# Shaping a minibinder against a bacterial DUF4325 protein

The starting design, a 75-residue minibinder with three helices, sat against a bacterial DUF4325 domain-containing protein, with its first helix making most of the contacts. All structures and outcomes here came from prediction, not measurement.

Target sequence: MNTIIISQFSNEAASKTKGLILREHIEKFLSANEECITVDFKGITRFASPFFNNSFSALALIYGFSVIRSIHLINIDEVGRMTYETSLSNAEMVSDHPEQINQINQIIENTPKKVML

Starting binder: SRKEKEEEVALLFRYLAFLLLSEDDEDELDEALEYGEGIKKNIAESMEDEELRELFLGAWPVAEKLIVEQRVPRS

This is the structural model for those sequences.
């Protein structure tokens, strides 16, 4: 059984930190060539892009978009599904322009930001 | 053409949204806006095309608001 239940580690699908946890769970199945991966959003009603950008989309950039799109999302409402699709769409556009993303990323990394407190 | 440059700016903002929302520092409130001004300045300075730069700077206030809103959990 290849089902990951988000509510076991998070109250919502919104933060980068929880997205990285989901990424680790999915990556275990992908690295073992497991098929029919399912992610269960039961009980999750709050969504934001950092969660999806750091889970499904980060993996799609490594393993391919068709592989990540084959993952079954169950018990996800319309807001969650739209957030997922937007995240993957943006990541796919990024993967289509590797030279431009490297240049923009260098600008971002060279831009000072405040120390986190 | 101007329409092609408008499309390029739209694609650039999709890049920025993905990158900024992936690089979450957890403490993103008022400090994120100050950081955004630095990014805006540095990207605008990298643009050799004056019309492209004008379009980018003109669209920035709306795009920044949308990026900040995407960090807020929605139900």
């Amino acid at each position: 059984m290849n089902t990951i239940i988000i509510s076991q580690f998070s109250n919502e699908a919104a933060s980068k930190t929880k997205g990285l946890i989901l990424r680790e769970h999915i990556e275990k199945f992908l690295s073992a060539n497991e098929e029919c991966i399912t992610v269960d959003f039961k009980g999750i009603t709050r969504f934001a892009s950092p969660f999806f950008n750091n889970s499904f989309s980060a993996l799609a950039l490594i393993y391919g978009f068709s592989v990540i799109r084959s993952i079954h999302l169950i018990n996800i409402d319309e807001v969650g599904r739209m957030t997922y699709e937007t995240s993957l769409s943006n990541a796919e556009m990024v993967s289509d322009h590797p030279e431009q993303i490297n240049q923009i990323n260098q600008i971002i990394e060279n831009t000072p930001k405040k120390v986190m407190l | 053409s101007r329409k092609e440059k408008e499309e390029e700016v739209a694609l650039l903002f999709r890049y920025l949204a993905f990158l900024l929302l992936s690089e979450d520092d957890e403490d993103e409130l008022d400090e994120a806006l100050e950081y955004g001004e630095g990014i805006k300045k540095n990207i605008a300075e990298s643009m050799e095309d004056e019309e492209l730069r004008e379009l980018f700077l003109g669209a920035w206030p709306v795009a920044e608001k949308l990026i900040v809103e995407q960090r807020v959990p929605r139900s």

Along helix 1, binder L11, L12, Y15, F18 and L19 covered a largely hydrophobic surface including target M93, V94, I104 and I108. Helix 2 met the target between I107 and K113, while binder Q70 and R74 made backbone hydrogen bonds with target S49 and F47.

## 1. D to Y at position 27

Replacing D with Y at position 27 was predicted to be neutral. This loop aspartate had no steady partner, whereas the tyrosine rested against target K113. The added contact brought no clear advantage, and the starting design remained the current lead.

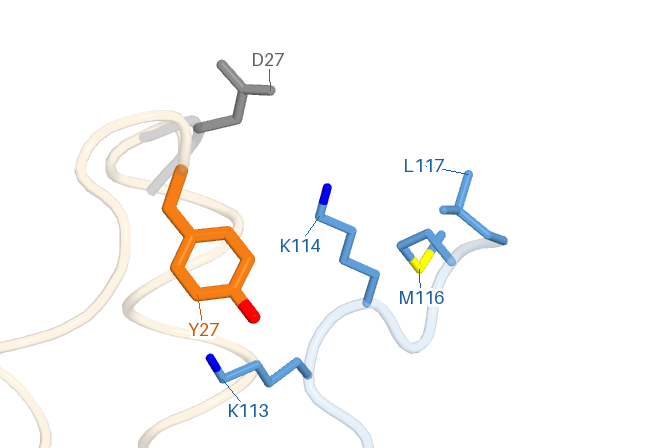
D to Y at position 27, with the old side chain gray, the new one orange, and target K113, K114, M116 and L117 blue. The close-ups each come from a single predicted structure, whose polar contacts are dashed; a bond that most other predictions lack is treated as absent in the text.

## 2. R to I at position 71

With R to I at position 71, the modelled interface improved greatly, and the replacement was carried forward. Both side chains, in helix 3, only grazed target A48 and P50, so direct contacts did not explain the gain. Elsewhere, binder Y15, E23 and D25 picked up contacts with target I108, K16 and P50, respectively, suggesting that the binder had settled differently.

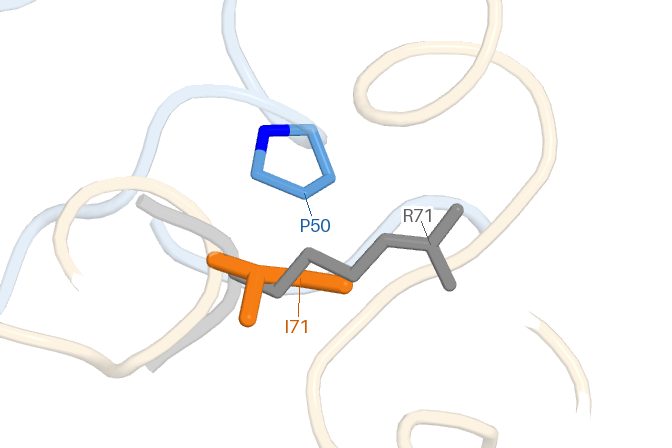
R to I at position 71, with target P50.

## 3. L to I at position 12

L to I at position 12 was predicted to be very harmful, and the current lead stood. Either residue reached from helix 1 to target I104, but binder S22 lost its hydrogen bond to target N53, and binder E23 swapped its salt bridge from target K113 to K16. Position 12's own contact left the penalty unexplained.

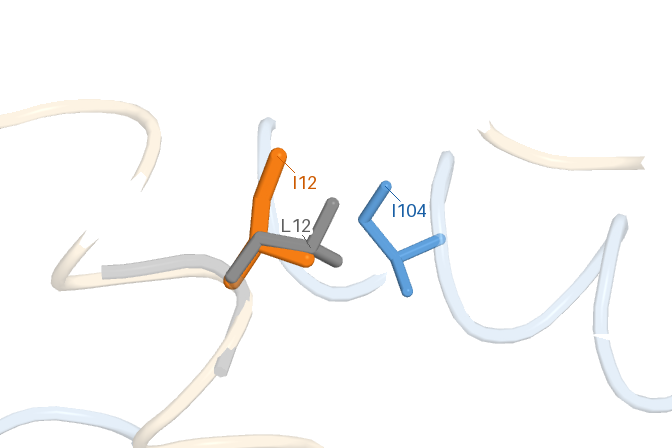
L to I at position 12, with target I104.

## 4. L to Y at position 21

Changing L to Y at position 21 was predicted to diminish binding sharply. The helix 1 leucine had lain against target S49, its backbone hydrogen-bonded to target N53. With tyrosine, the binder could not be placed reliably, perhaps because the ring needed too much room. Leucine stayed.

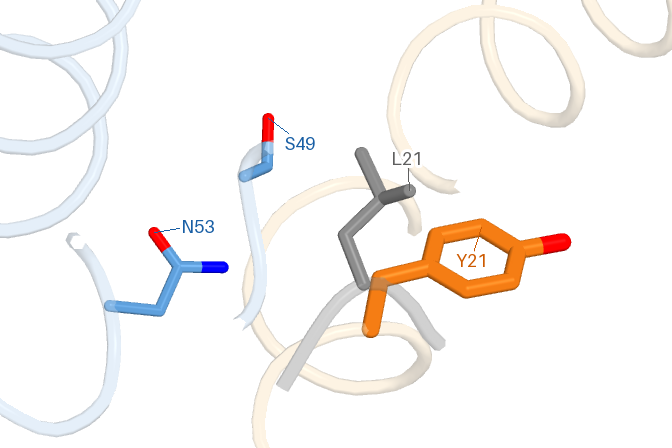
L to Y at position 21, with target S49 and N53.

## 5. R to I at position 14

The modelled interface deteriorated badly with R to I at position 14, which was set aside. From helix 1, arginine had both leaned on target M93 and hydrogen-bonded to target S89 and N90. Isoleucine preserved only the nonpolar contact, so the missing hydrogen bonds were the likely cost.

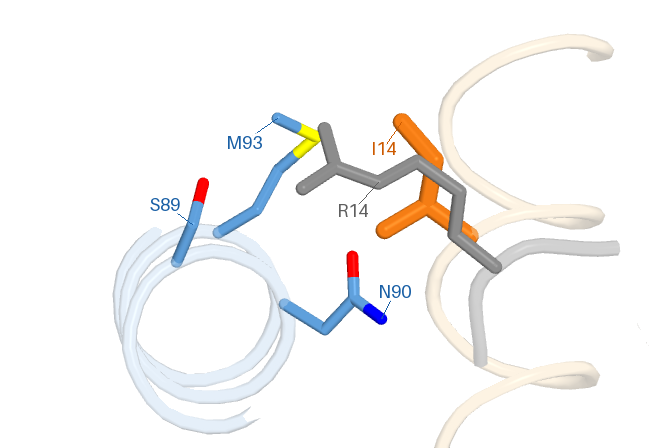
R to I at position 14, with target S89, N90 and M93.

## 6. E to L at position 23

E to L at position 23 was expected to hurt considerably. The backbone of this helix 1 residue still bonded to target K16, but uncharged leucine could not keep the salt bridge to target K113. New salt bridges from binder D27 and E31 to target K113 and K114 apparently did not compensate. The current lead kept its glutamate.

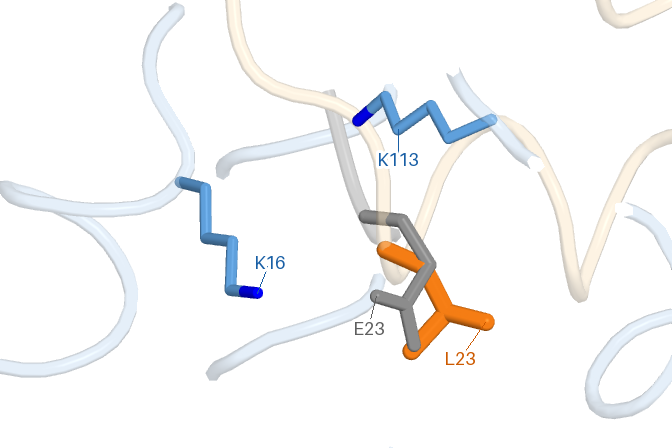
E to L at position 23, with target K16 and K113.

## 7. V to L at position 72

The replacement of V with L at position 72 was predicted to be strongly deleterious and was dropped. Both residues, in the binder's tail, merely brushed target F47 and A48. Binder Y15 lost touch with target I108, but the local contacts offered no clear explanation.

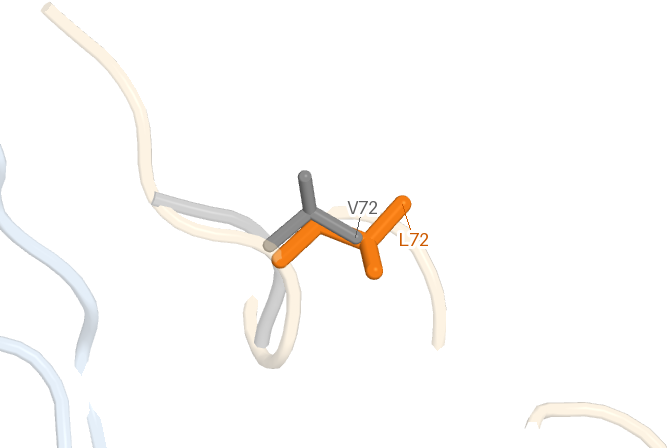
V to L at position 72, with no target residue near enough to draw.

## 8. S to F at position 46

S to F at position 46 was predicted to be very harmful. The small helix 2 serine had sat against target I107, and the variant yielded no trustworthy arrangement of the complex. Phenylalanine can suit a hydrophobic neighbor, but here it may have been too bulky. Serine was retained.

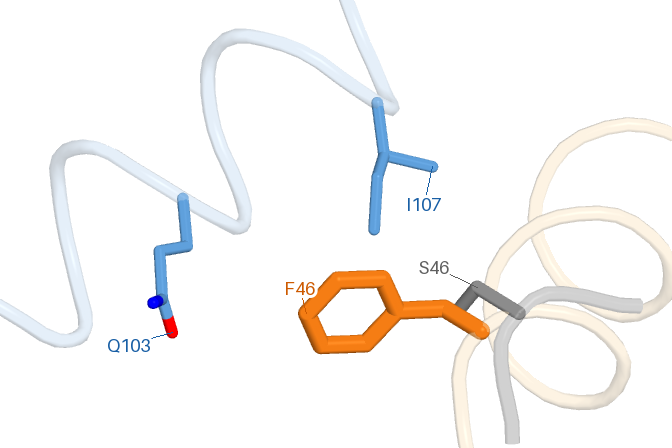
S to F at position 46, with target Q103 and I107.

## 9. F to R at position 18

Exchanging F for R at position 18 was predicted to diminish binding greatly, leaving the current lead unchanged. The ring had projected from helix 1 among target N53, S57, L61 and A91. Arginine left the binder's placement uncertain, plausibly because a charged group was costly to bury in this partly nonpolar site.

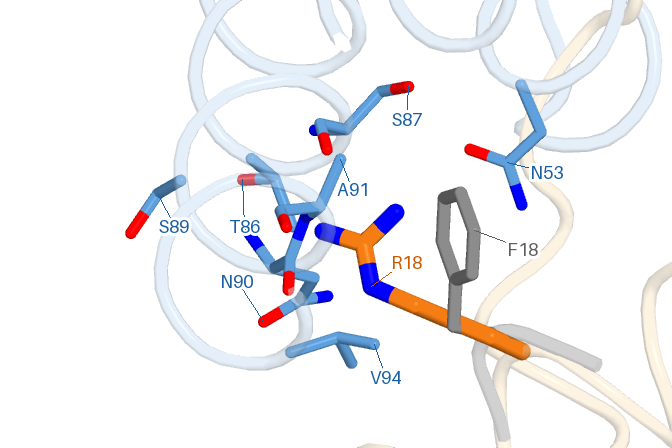
F to R at position 18, overlaid on the earlier design's pose, with target residues including N53, N90, A91 and V94.

## 10. Y to Q at position 35

With Y to Q at position 35, the modelled interface deteriorated markedly. The helix 2 tyrosine had stretched across target T111, P112 and K113, while glutamine reached only K113. Binder Y15 also shifted from target I101 and N105 toward M93 and H97, so the damage may have involved helix 1. Tyrosine stayed.

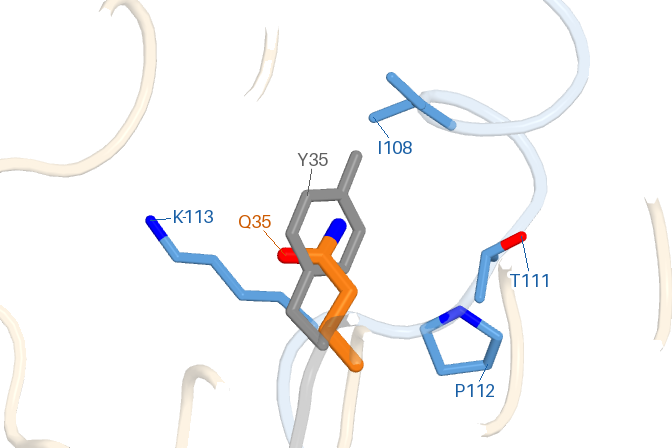
Y to Q at position 35, with target I108, T111, P112 and K113.

## 11. L to N at position 11

L to N at position 11 was expected to hurt severely and was not kept. Leucine, on helix 1, had nestled against target M93, H97 and Q100. No dependable complex emerged with asparagine, whose polar amide was probably a poor substitute for that hydrophobic packing.

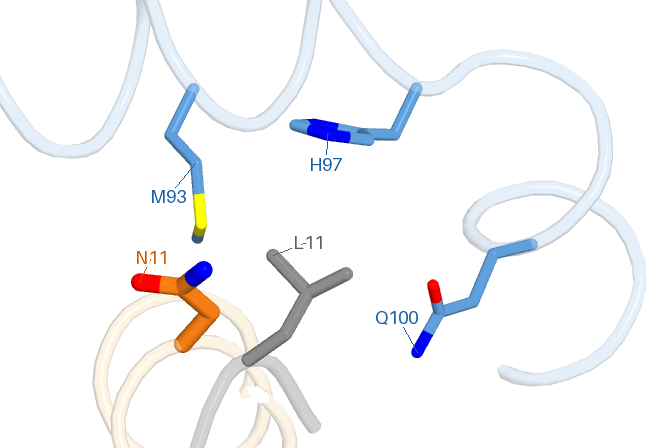
L to N at position 11, with target M93, H97 and Q100.

## 12. L to I at position 16

Changing L to I at position 16 was predicted to be beneficial, and this variant became the current lead. The helix 1 leucine had only skimmed target I104 and I108, and isoleucine had no consistent target contact. The benefit was probably indirect, as binder Y15 gained packing against target N105, and binder E34 against target K114.

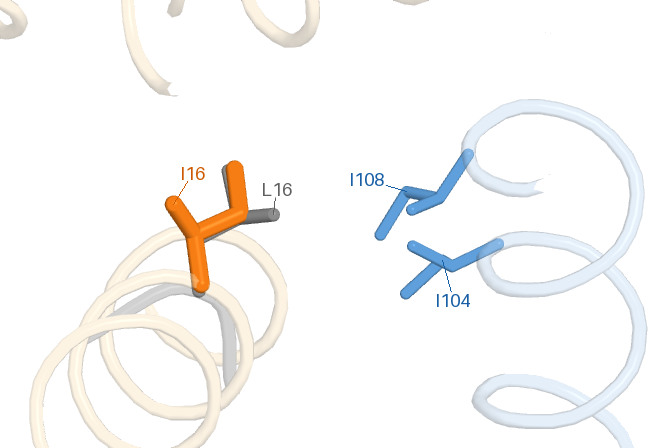
L to I at position 16, with target I104 and I108.

## 13. L to Q at position 11

L to Q at position 11 was predicted to be strongly deleterious, so leucine remained. Where leucine had met target M93, H97 and Q100, glutamine left the binder without a convincing placement. Amides of two lengths had now fared alike, pointing to polarity more than reach.

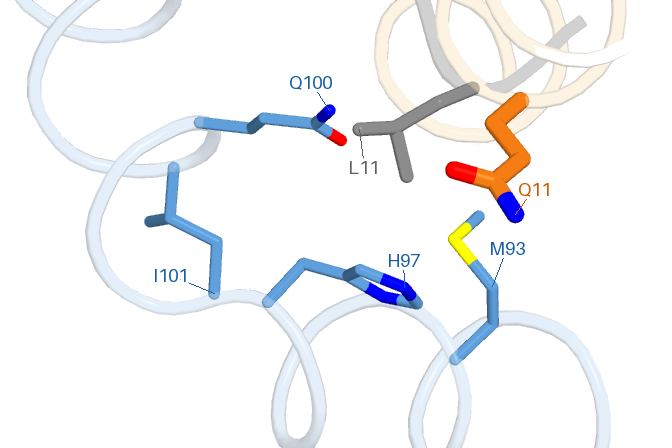
L to Q at position 11, with target M93, H97, Q100 and I101.

## 14. L to V at position 12

The trial of L to V at position 12 was predicted to be harmless, and the current lead stood. Valine maintained the contact with target I104, while binder I43 gained one with target I107. Valine branches near the backbone just as isoleucine does, so branching alone could not account for the earlier isoleucine penalty here.

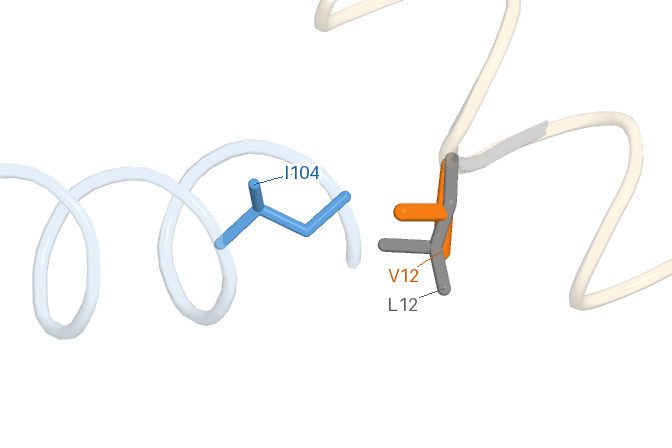
L to V at position 12, with target I104.

## 15. Y to R at position 35

Y to R at position 35 was predicted to be neutral and was not carried forward. Arginine gave up the packing against target T111, P112 and K113 without finding a steady partner, although binder Q70 gained a hydrogen bond to target S49. The ring therefore seemed dispensable, and the contacts did not settle why glutamine had fared so much worse.

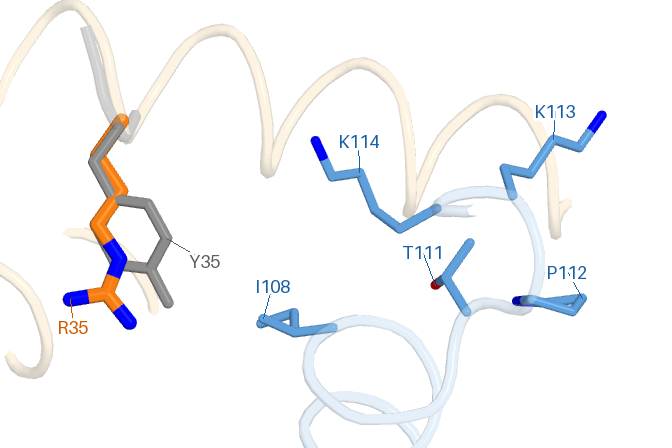
Y to R at position 35, with target I108, T111, P112, K113 and K114.

## 16. L to A at position 21

Replacing L with A at position 21 was predicted to boost binding, and alanine was kept. It retained the backbone hydrogen bond to target N53 but no longer touched target S49. Binder Q70 now packed against that serine, and binder P73 against target A48. Together with the tyrosine result, this suggested that a small side chain let the binder's C-terminal end approach more closely.

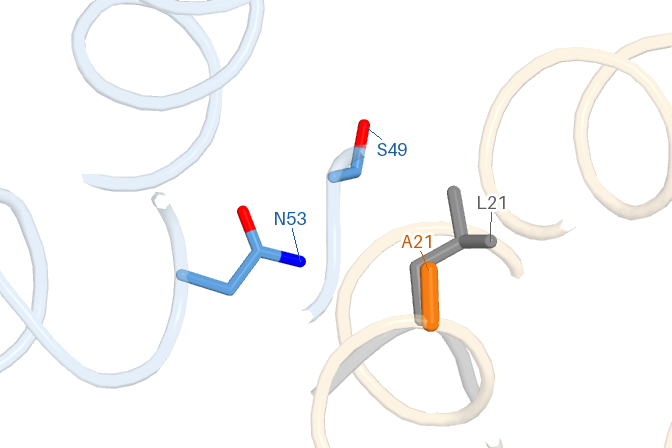
L to A at position 21, with target S49 and N53.

## The resulting design

The best design overall combined R to I at position 71, L to I at position 16 and L to A at position 21. Its interface was modelled with confidence and was greatly improved over the start.

Final binder: SRKEKEEEVALLFRYIAFLLASEDDEDELDEALEYGEGIKKNIAESMEDEELRELFLGAWPVAEKLIVEQIVPRS

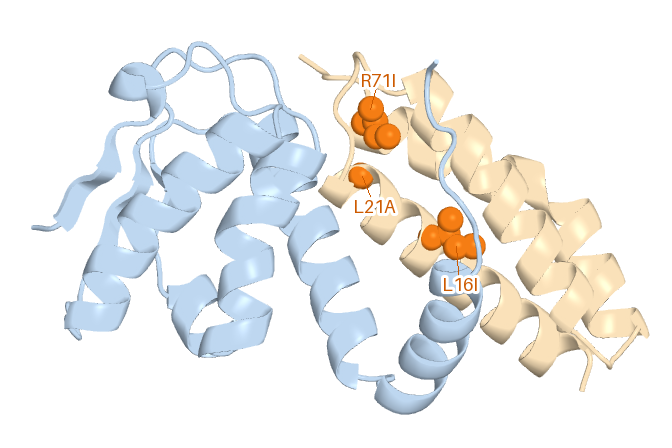
The final complex, with the target pale blue, the binder pale orange, and side chains differing from the start as orange spheres.

## What this target wants from a binder

The predictions favored a hydrophobic face on helix 1: leucine at 11 against target M93 and H97, leucine or valine at 12 against target I104, and phenylalanine at 18 against target A91 and V94. Binder Y15 and L19 completed that face but were never varied. Around it, they favored arginine at 14 for hydrogen bonds to target S89 and N90, and glutamate at 23 to pair with a target lysine.

They also preferred a small alanine at 21, and isoleucine at 16 and 71 despite little direct contact. Position 35 accepted tyrosine or arginine. The replacements predicted to be harmful, and so best avoided, were polar or charged residues at 11 and 18, nonpolar ones at 14 and 23, aromatic bulk at 21 and 46, glutamine at 35, and even the seemingly mild isoleucine at 12 and leucine at 72.